Designing a minibinder against an IS200/IS605 family transposase

The site on this IS200/IS605 family transposase from Actinomycetes is chemically mixed. Its strands display valines, a leucine and a phenylalanine among histidines and glutamates, so a binder has to cover nonpolar surface without leaving the polar groups beside it short of partners.

Target sequence: MAESQGIRTGRHCVFAMHVHLVFVTKFRHKVFADRHLTRMEAIMRDVCTDFEAELVEFNGENNHVHLLVNFPPKVAVARLVNSLKGVSSRRLRQEFPDLVHHYYRANKLWSGSYFAGSVGGAPLSVVKQYIEQQNRPGQGTARAQRPSQRGPSPPA

Starting minibinder, 94 residues: QGLDDLDLSPKNFRELLKVISKVMSSFFSVIINGGKKVNLKKVMKKAKKKMKKAIKKLSFAKRLSKKDKKILKDFSENDFDSRLEKIREFFIDN

Folding the sequences together gives this model.
Amino acid sequence: MAESQGIRTGRHCVFAMHVHLVFVTKFRHKVFADRHLTRMEAIMRDVCTDFEAELVEFNGENNHVHLLVNFPPKVAVARLVNSLKGVSSRRLRQEFPDLVHHYYRANKLWSGSYFAGSVGGAPLSVVKQYIEQQNRPGQGTARAQRPSQRGPSPPA
Amino acid sequence: QGLDDLDLSPKNFRELLKVISKVMSSFFSVIINGGKKVNLKKVMKKAKKKMKKAIKKLSFAKRLSKKDKKILKDFSENDFDSRLEKIREFFIDN
Repeated sequence: MAESQGIRTGRHCVFAMHVHLVFVTKFRHKVFADRHLTRMEAIMRDVCTDFEAELVEFNGENNHVHLLVNFPPKVAVARLVNSLKGVSSRRLRQEFPDLVHHYYRANKLWSGSYFAGSVGGAPLSVVKQYIEQQNRPGQGTARAQRPSQRGPSPPA
Repeated sequence: QGLDDLDLSPKNFRELLKVISKVMSSFFSVIINGGKKVNLKKVMKKAKKKMKKAIKKLSFAKRLSKKDKKILKDFSENDFDSRLEKIREFFIDN
């Protein structure tokens, strides 16, 4: 494809790629207060900046967050998601003692599943392929992980 | 044929995406908090209506071409629903 309308050369400040991310707390436990969400937005913004991406929108509730992220094509969304979840979980645990009980009971802050969906800007075929790869846990190596295990992987 | 076919400035495209995100966030909240009790068909009907209203309130809505109006109509009617279904599937249904 010679020149897509969604990708333009010569401009670093305009990125055509956007993703909606939704993270939900383990078991949907209602753990976040306003102070946690305010801090979490700042943390998520810092992580995005480290990936040379932009946090365009952040919406938080007591048991989930919704991010709109603008990112350059070189960013692997699965790596961004891993960092967003990991850094936010660690920082909130360290900074808010009142959250520690939820980590203990849930073993983790976030559900292992996450939603990643296109909101436009890139060709549908590219976005669909990219999103399907991003929804698979362990996409860090070429198909070495069990990529399509959305069923109950751990039988118990 | 999708949103990447719109003839919008980067500023206007960003406004559109912010609006889409805010509408999605409000209905994702309904699904996540309502769990298995949620009537998904009813939620999707309300979401379509709110999305159509939000598109009409865009700062550039009156300057949209006929082609671009059709693209946004098709998006609000056809693509938006599948996202709500996936969020329920990912986090509520076992």

The structures and outcomes described here are all predictions, with no measured affinities behind them. Each candidate makes one mutation in the parent, meaning the best design so far, and is compared with it. Mutations always refer to the binder.

1. F13R leaves predicted affinity about unchanged. In the parent, F13 in helix 1 only grazes target H18 and G120, and the arginine finds no lasting partner. The binder moves a little: its S25 gains a hydrogen bond to target H66 and its F90 reaches target S113, while its I32 leaves target V24. Position 13 appears to contribute little with either side chain, and the starting design remains the parent.

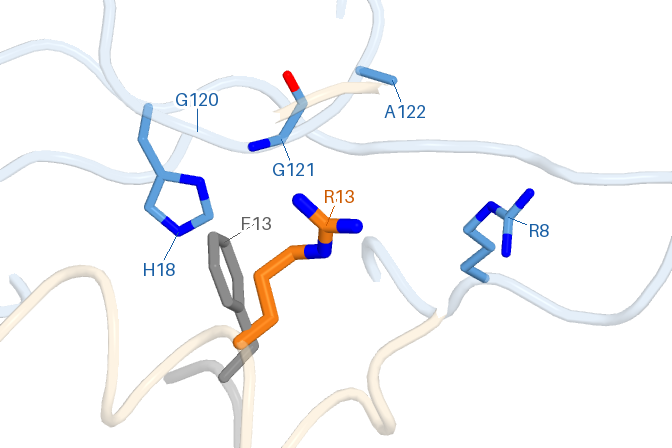
F13R near target H18, G120 and G121, with the old side chain in gray, the new one in orange and target residues in blue. Throughout, dashed lines are the polar contacts of just the one model drawn; a bond that most other predictions lack is treated as absent in the text.

2. G2T scores above the parent. The loop glycine has no stable contact with the target, whereas threonine hydrogen-bonds to the backbone of target G120. The pose adjusts, and binder F90 comes against target S113. A glycine in a target loop leaves its backbone accessible to a small polar residue, which may account for the gain, though threonine could also help by making the binder's own loop less flexible. G2T is carried forward.

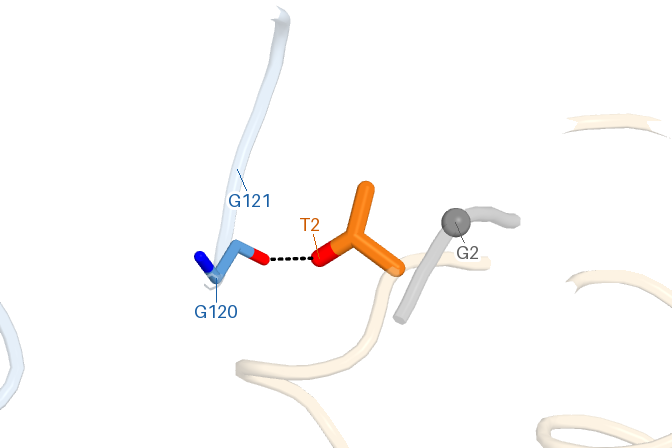
G2T beside target G120 and G121.

3. With V30L, predicted affinity decreases. Neither valine nor leucine at this helix 1 position holds a contact with the target, so local contacts do not explain the result. The binder does settle differently, losing the contacts of its F28 with target F115 and its F90 with target S113. In exchange, binder K86 meets target F115, and binder F91 meets target S113 and Y114. The effect may be indirect, and V30 stays.

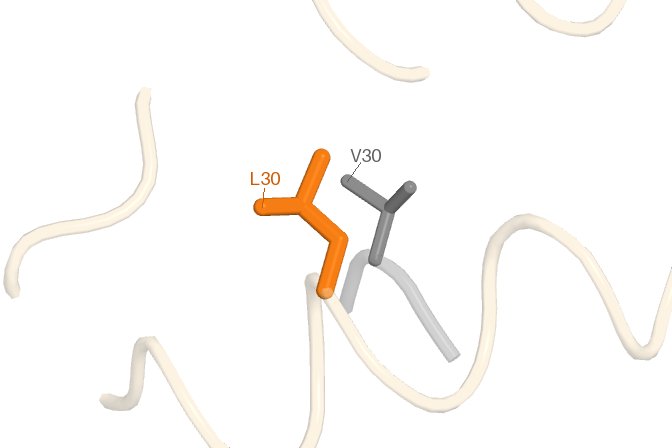
V30L, with no target residue close enough to be drawn.

4. R83Y scores far below the parent. From helix 3, R83 hydrogen-bonds to the backbone of target S118 and V119 and also rests against V119. Tyrosine instead bonds to target H20 and lies against target F115 and G117, with the binder in a different pose. Arginine's long reach and multiple donor groups suit exposed backbone carbonyls, and this attachment probably helps set the binder's orientation. The new contacts do not appear to replace it, so R83 is kept.

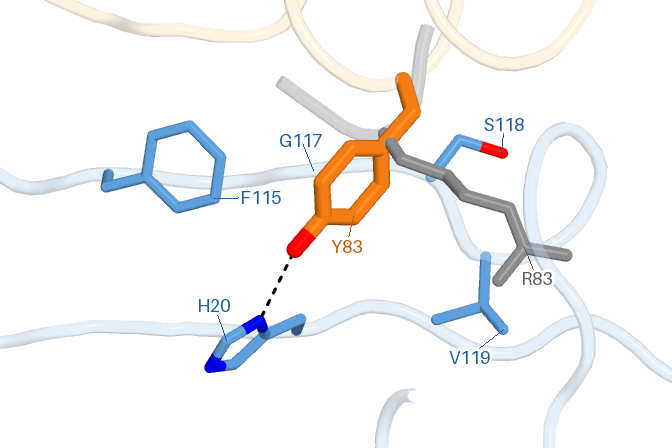
R83Y with target H20, F115, G117, S118 and V119, the old binder laid onto the new pose.

5. L17E is predicted to impair binding severely. L17 in helix 1 sits against target H18 and V119. Glutamate stays in touch with H18 and even hydrogen-bonds to it, but gives up V119. Elsewhere, binder L3 loses target G120 and binder F90 gains target I131. The likely cost is that of taking a carboxylate out of water and placing it in a partly nonpolar spot, which the hydrogen bond does not repay. The parent retains leucine.

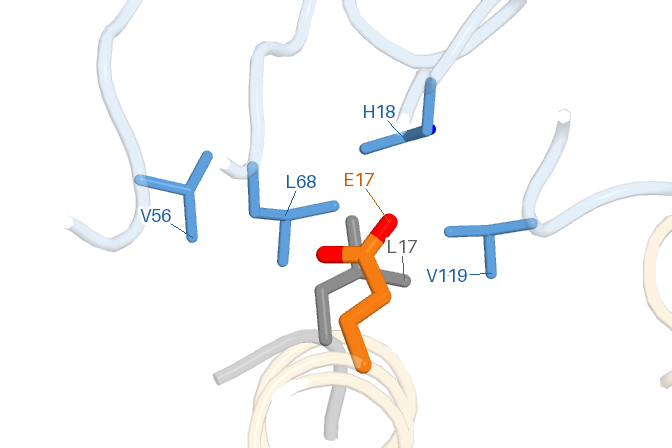
L17E among target H18, V56, L68 and V119.

6. L3N decreases predicted affinity. In the binder's N-terminal loop, L3 lies against target G120, while asparagine makes no persistent contact and the binder is somewhat displaced. Leucine can cover the flat backbone surface at a glycine, whereas a polar amide may be better satisfied in water. The mutation is not kept.

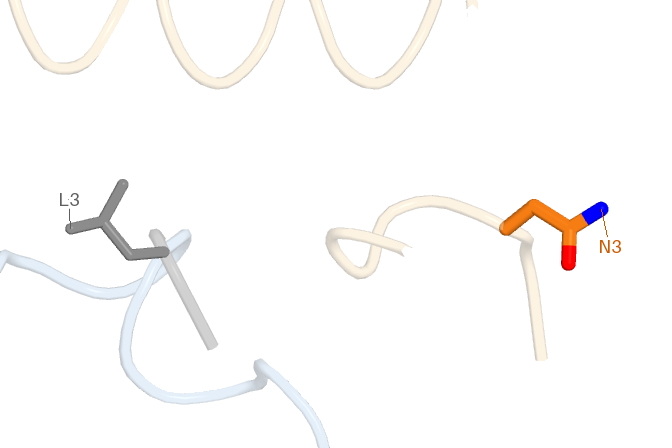
L3N, with the old binder laid onto the new pose and no target residue near enough to be drawn.

7. R14Y scores below the parent. R14 in helix 1 does two jobs, forming a salt bridge with target E54 and making nonpolar contact with target V56. Tyrosine preserves the V56 contact in a slightly altered pose, but has no positive charge to offer E54. Loss of the salt bridge is the simplest explanation, and arginine stays.

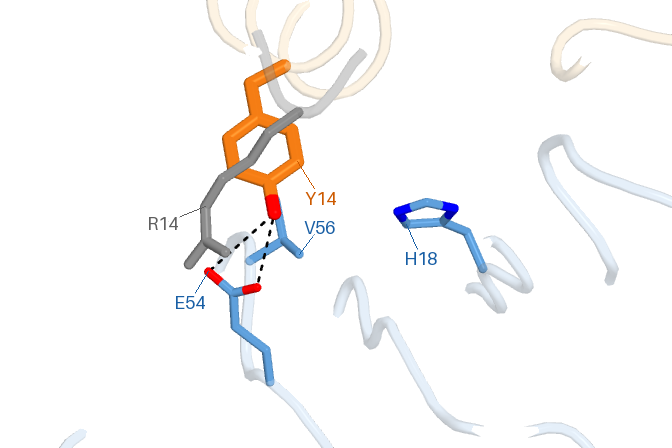
R14Y with target H18, E54 and V56.

8. For R14F, predicted affinity decreases sharply. Phenylalanine keeps neither the salt bridge to target E54 nor the contact with target V56, and only brushes target H18 as the binder moves. Tyrosine holds on to V56 and costs less, which suggests that the nonpolar contact matters in addition to the charge pair. The parent is unchanged.

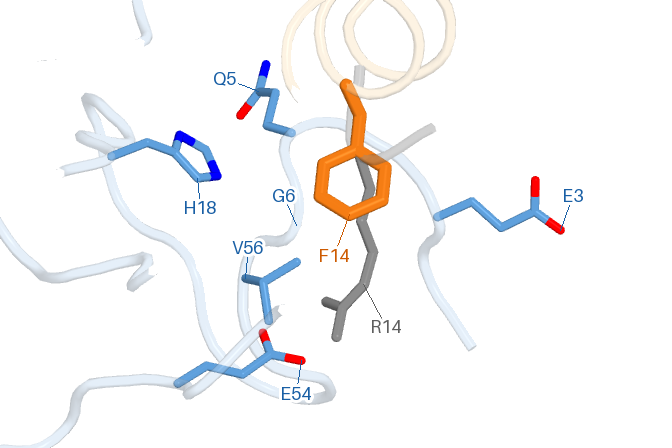
R14F with target Q5, H18, E54 and V56 among the surrounding residues.

9. S29L is predicted to impair binding. The hydroxyl of S29 in helix 1 can donate to a carboxylate, and in the parent this residue hydrogen-bonds to target E61. Leucine still touches E61, but its side chain cannot form that bond. It probably screens the charged group from water while offering nothing in return, so serine is retained.

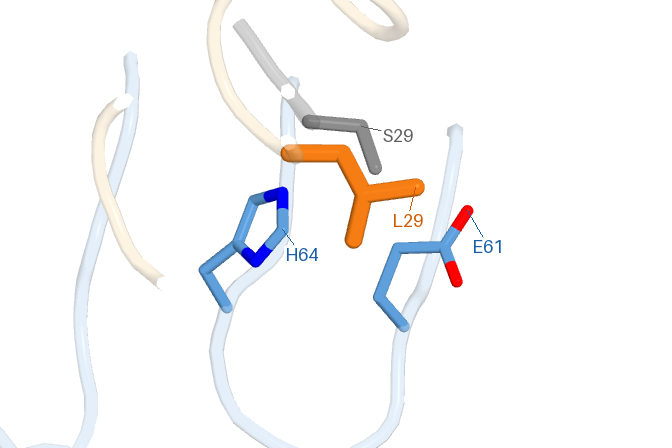
S29L next to target E61 and H64.

10. The F90I candidate scores below the parent. F90 in helix 3 leans on target S113 and Y114. Isoleucine contacts target Y114 and F115 instead, and in the adjusted pose binder F91 also reaches Y114. The position remains nonpolar and engaged, so the loss may be a matter of shape, with a broad ring covering this patch better than a shorter, branched side chain. F90 stays.

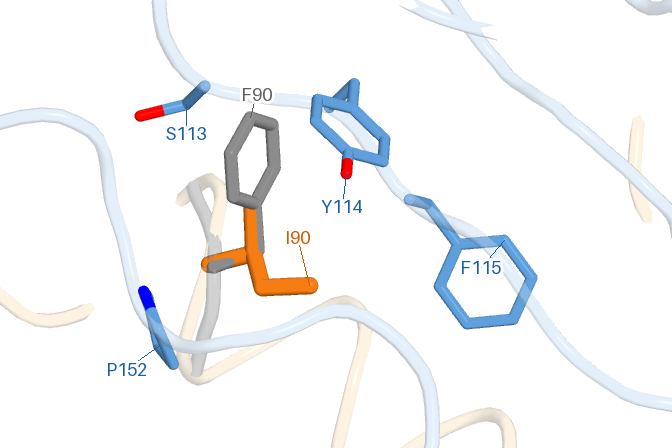
F90I near target S113, Y114 and F115, the old binder laid onto the new pose.

11. Predicted affinity decreases with N94R. The binder's last residue, N94, has only a glancing contact with target S113, and arginine establishes no steady one. The pose changes a little, but the contacts give no clear reason for the loss. The mutation is dropped.

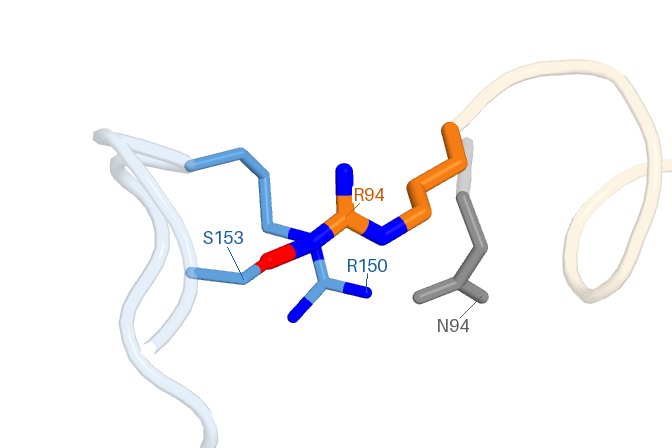
N94R with target R150 and S153, the old binder laid onto the new pose.

12. R14E scores below the parent. Glutamate maintains contact with target V56 as the binder repositions, but it loses the salt bridge and brings a negative charge near target E54. Even so, reversing the charge costs less than phenylalanine does. All three replacements fit one reading: losing the E54 pairing is harmful, and losing V56 as well is much more so. R14 is kept.

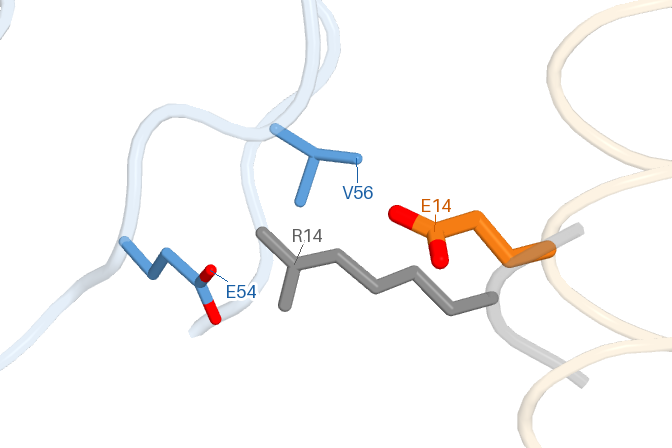
R14E beside target E54 and V56.

13. I32Q is predicted to impair binding greatly. I32 in helix 1 fits against target V24 and H64 and makes a backbone hydrogen bond with target R28. Glutamine merely rests against R28, and the surrounding interface rearranges. Binder F28 moves from target F115 to V24 and H64, binder F91 moves from target V24 to R28, and binder N33 loses its hydrogen bond to target N63. A compact nonpolar side chain seems to seat this part of the helix in a way that a flexible amide cannot. The parent keeps I32.

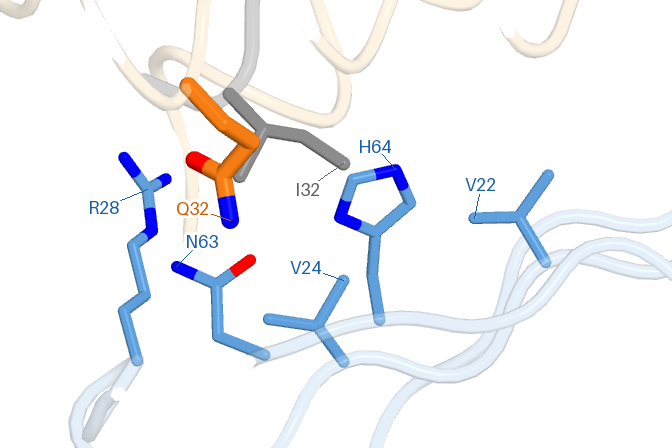
I32Q among target V22, V24, R28, N63 and H64.

14. M24G brings a large decrease in predicted affinity. M24 extends from helix 1 to cover target H20. Glycine leaves only faint contact with target V119 and G120, and as the binder slips, its F90 loses target S113 and Y114. Removing the side chain probably leaves a gap in the interface, and glycine may also destabilize the helix. This candidate cannot separate the two effects, and methionine stays.

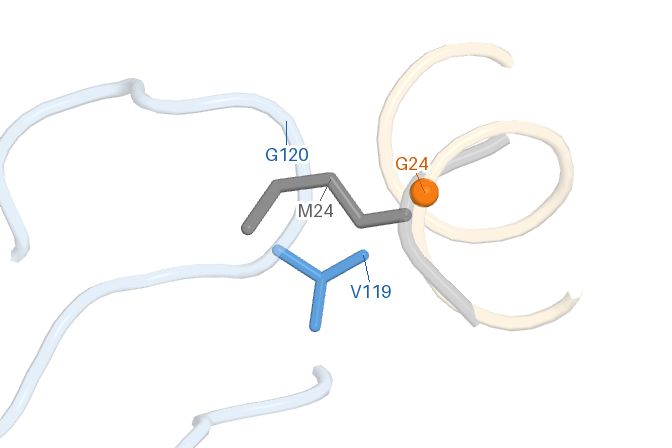
M24G with target V119 and G120, the old binder laid onto the new pose.

15. F28I increases predicted affinity. At this helix 1 position, isoleucine touches the same target residues as phenylalanine: V22, H66 and F115. The differences lie elsewhere, as binder S21 gains a hydrogen bond to target H20 and binder S29 gains bonds to target H64 and H66. Against that, binder N33 loses its bond to target N63, and binder F90 and F91 lose target S113 and V24, respectively. The smaller side chain plausibly lets the serines approach the histidines while still covering the nonpolar patch. F28I joins G2T in the parent.

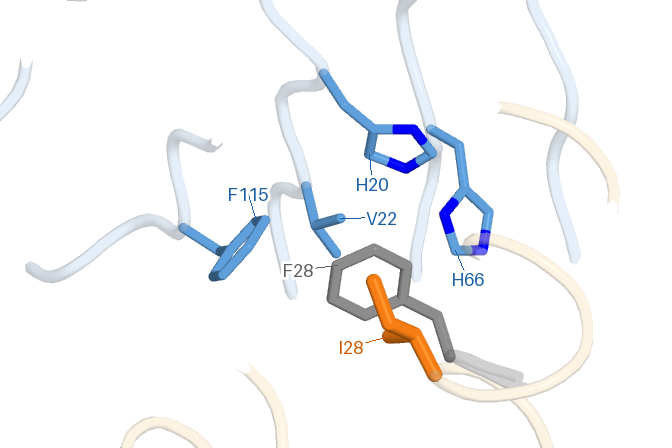
F28I with target H20, V22, H66 and F115.

16. F90Y scores below the parent. Tyrosine preserves the ring's contacts with target Y114 and F115, and adds hydrogen bonds to target S113 and the backbone of Y114. However, the binder moves and its S21 loses the bond to target H20. The new bonds may not repay the cost of desolvating the hydroxyl and disturbing the fit of helix 1. The mutation is not carried forward.

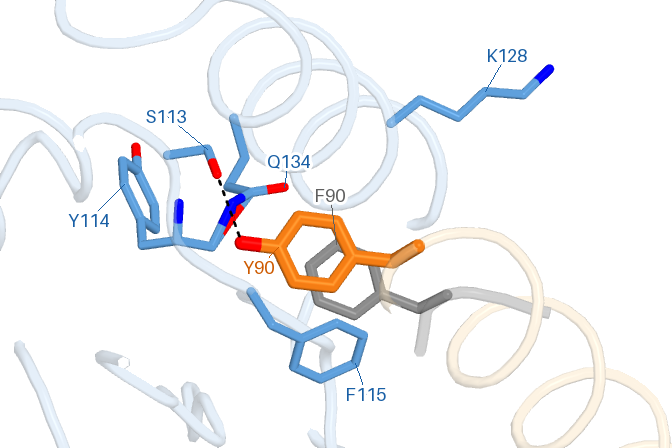
F90Y near target S113, Y114, F115, K128 and Q134.

The best design carries G2T and F28I. It scores far above the starting design, and its interface is predicted with confidence.

Final sequence: QTLDDLDLSPKNFRELLKVISKVMSSFISVIINGGKKVNLKKVMKKAKKKMKKAIKKLSFAKRLSKKDKKILKDFSENDFDSRLEKIREFFIDN

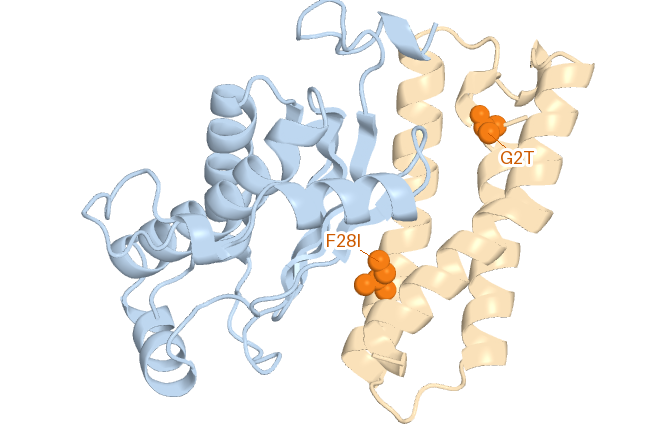
The whole final complex, with the target in pale blue, the binder in pale orange and the side chains changed by G2T and F28I as orange spheres.

For this target, the predictions favor a helix that lays nonpolar side chains across the strands. On the binder, these are L17 against target H18 and V119, M24 against target H20, I28 against target V22, H66 and F115, and I32 against target H64. Isoleucine is preferred to phenylalanine at position 28. Between these residues, binder S21, S25 and S29 supply small hydroxyl groups for the target's histidines, and S29 also for target E61. Helix 3 adds I87, F90 and F91 around target F115, with phenylalanine preferred to isoleucine or tyrosine at position 90.

The predictions also favor arginine at binder position 14, to pair with target E54 while touching V56, and at position 83, to hold the backbone of target S118 and V119. In the N-terminal loop they favor threonine at position 2 and leucine at position 3, although neither shows a steady contact with target G120 in the final model. The changes most strongly disfavored are an acid at 17, glycine at 24, an amide at 32, phenylalanine at 14 and tyrosine at 83. A new hydrogen bond is no assurance of higher predicted affinity here, particularly when an existing contact is lost along the way.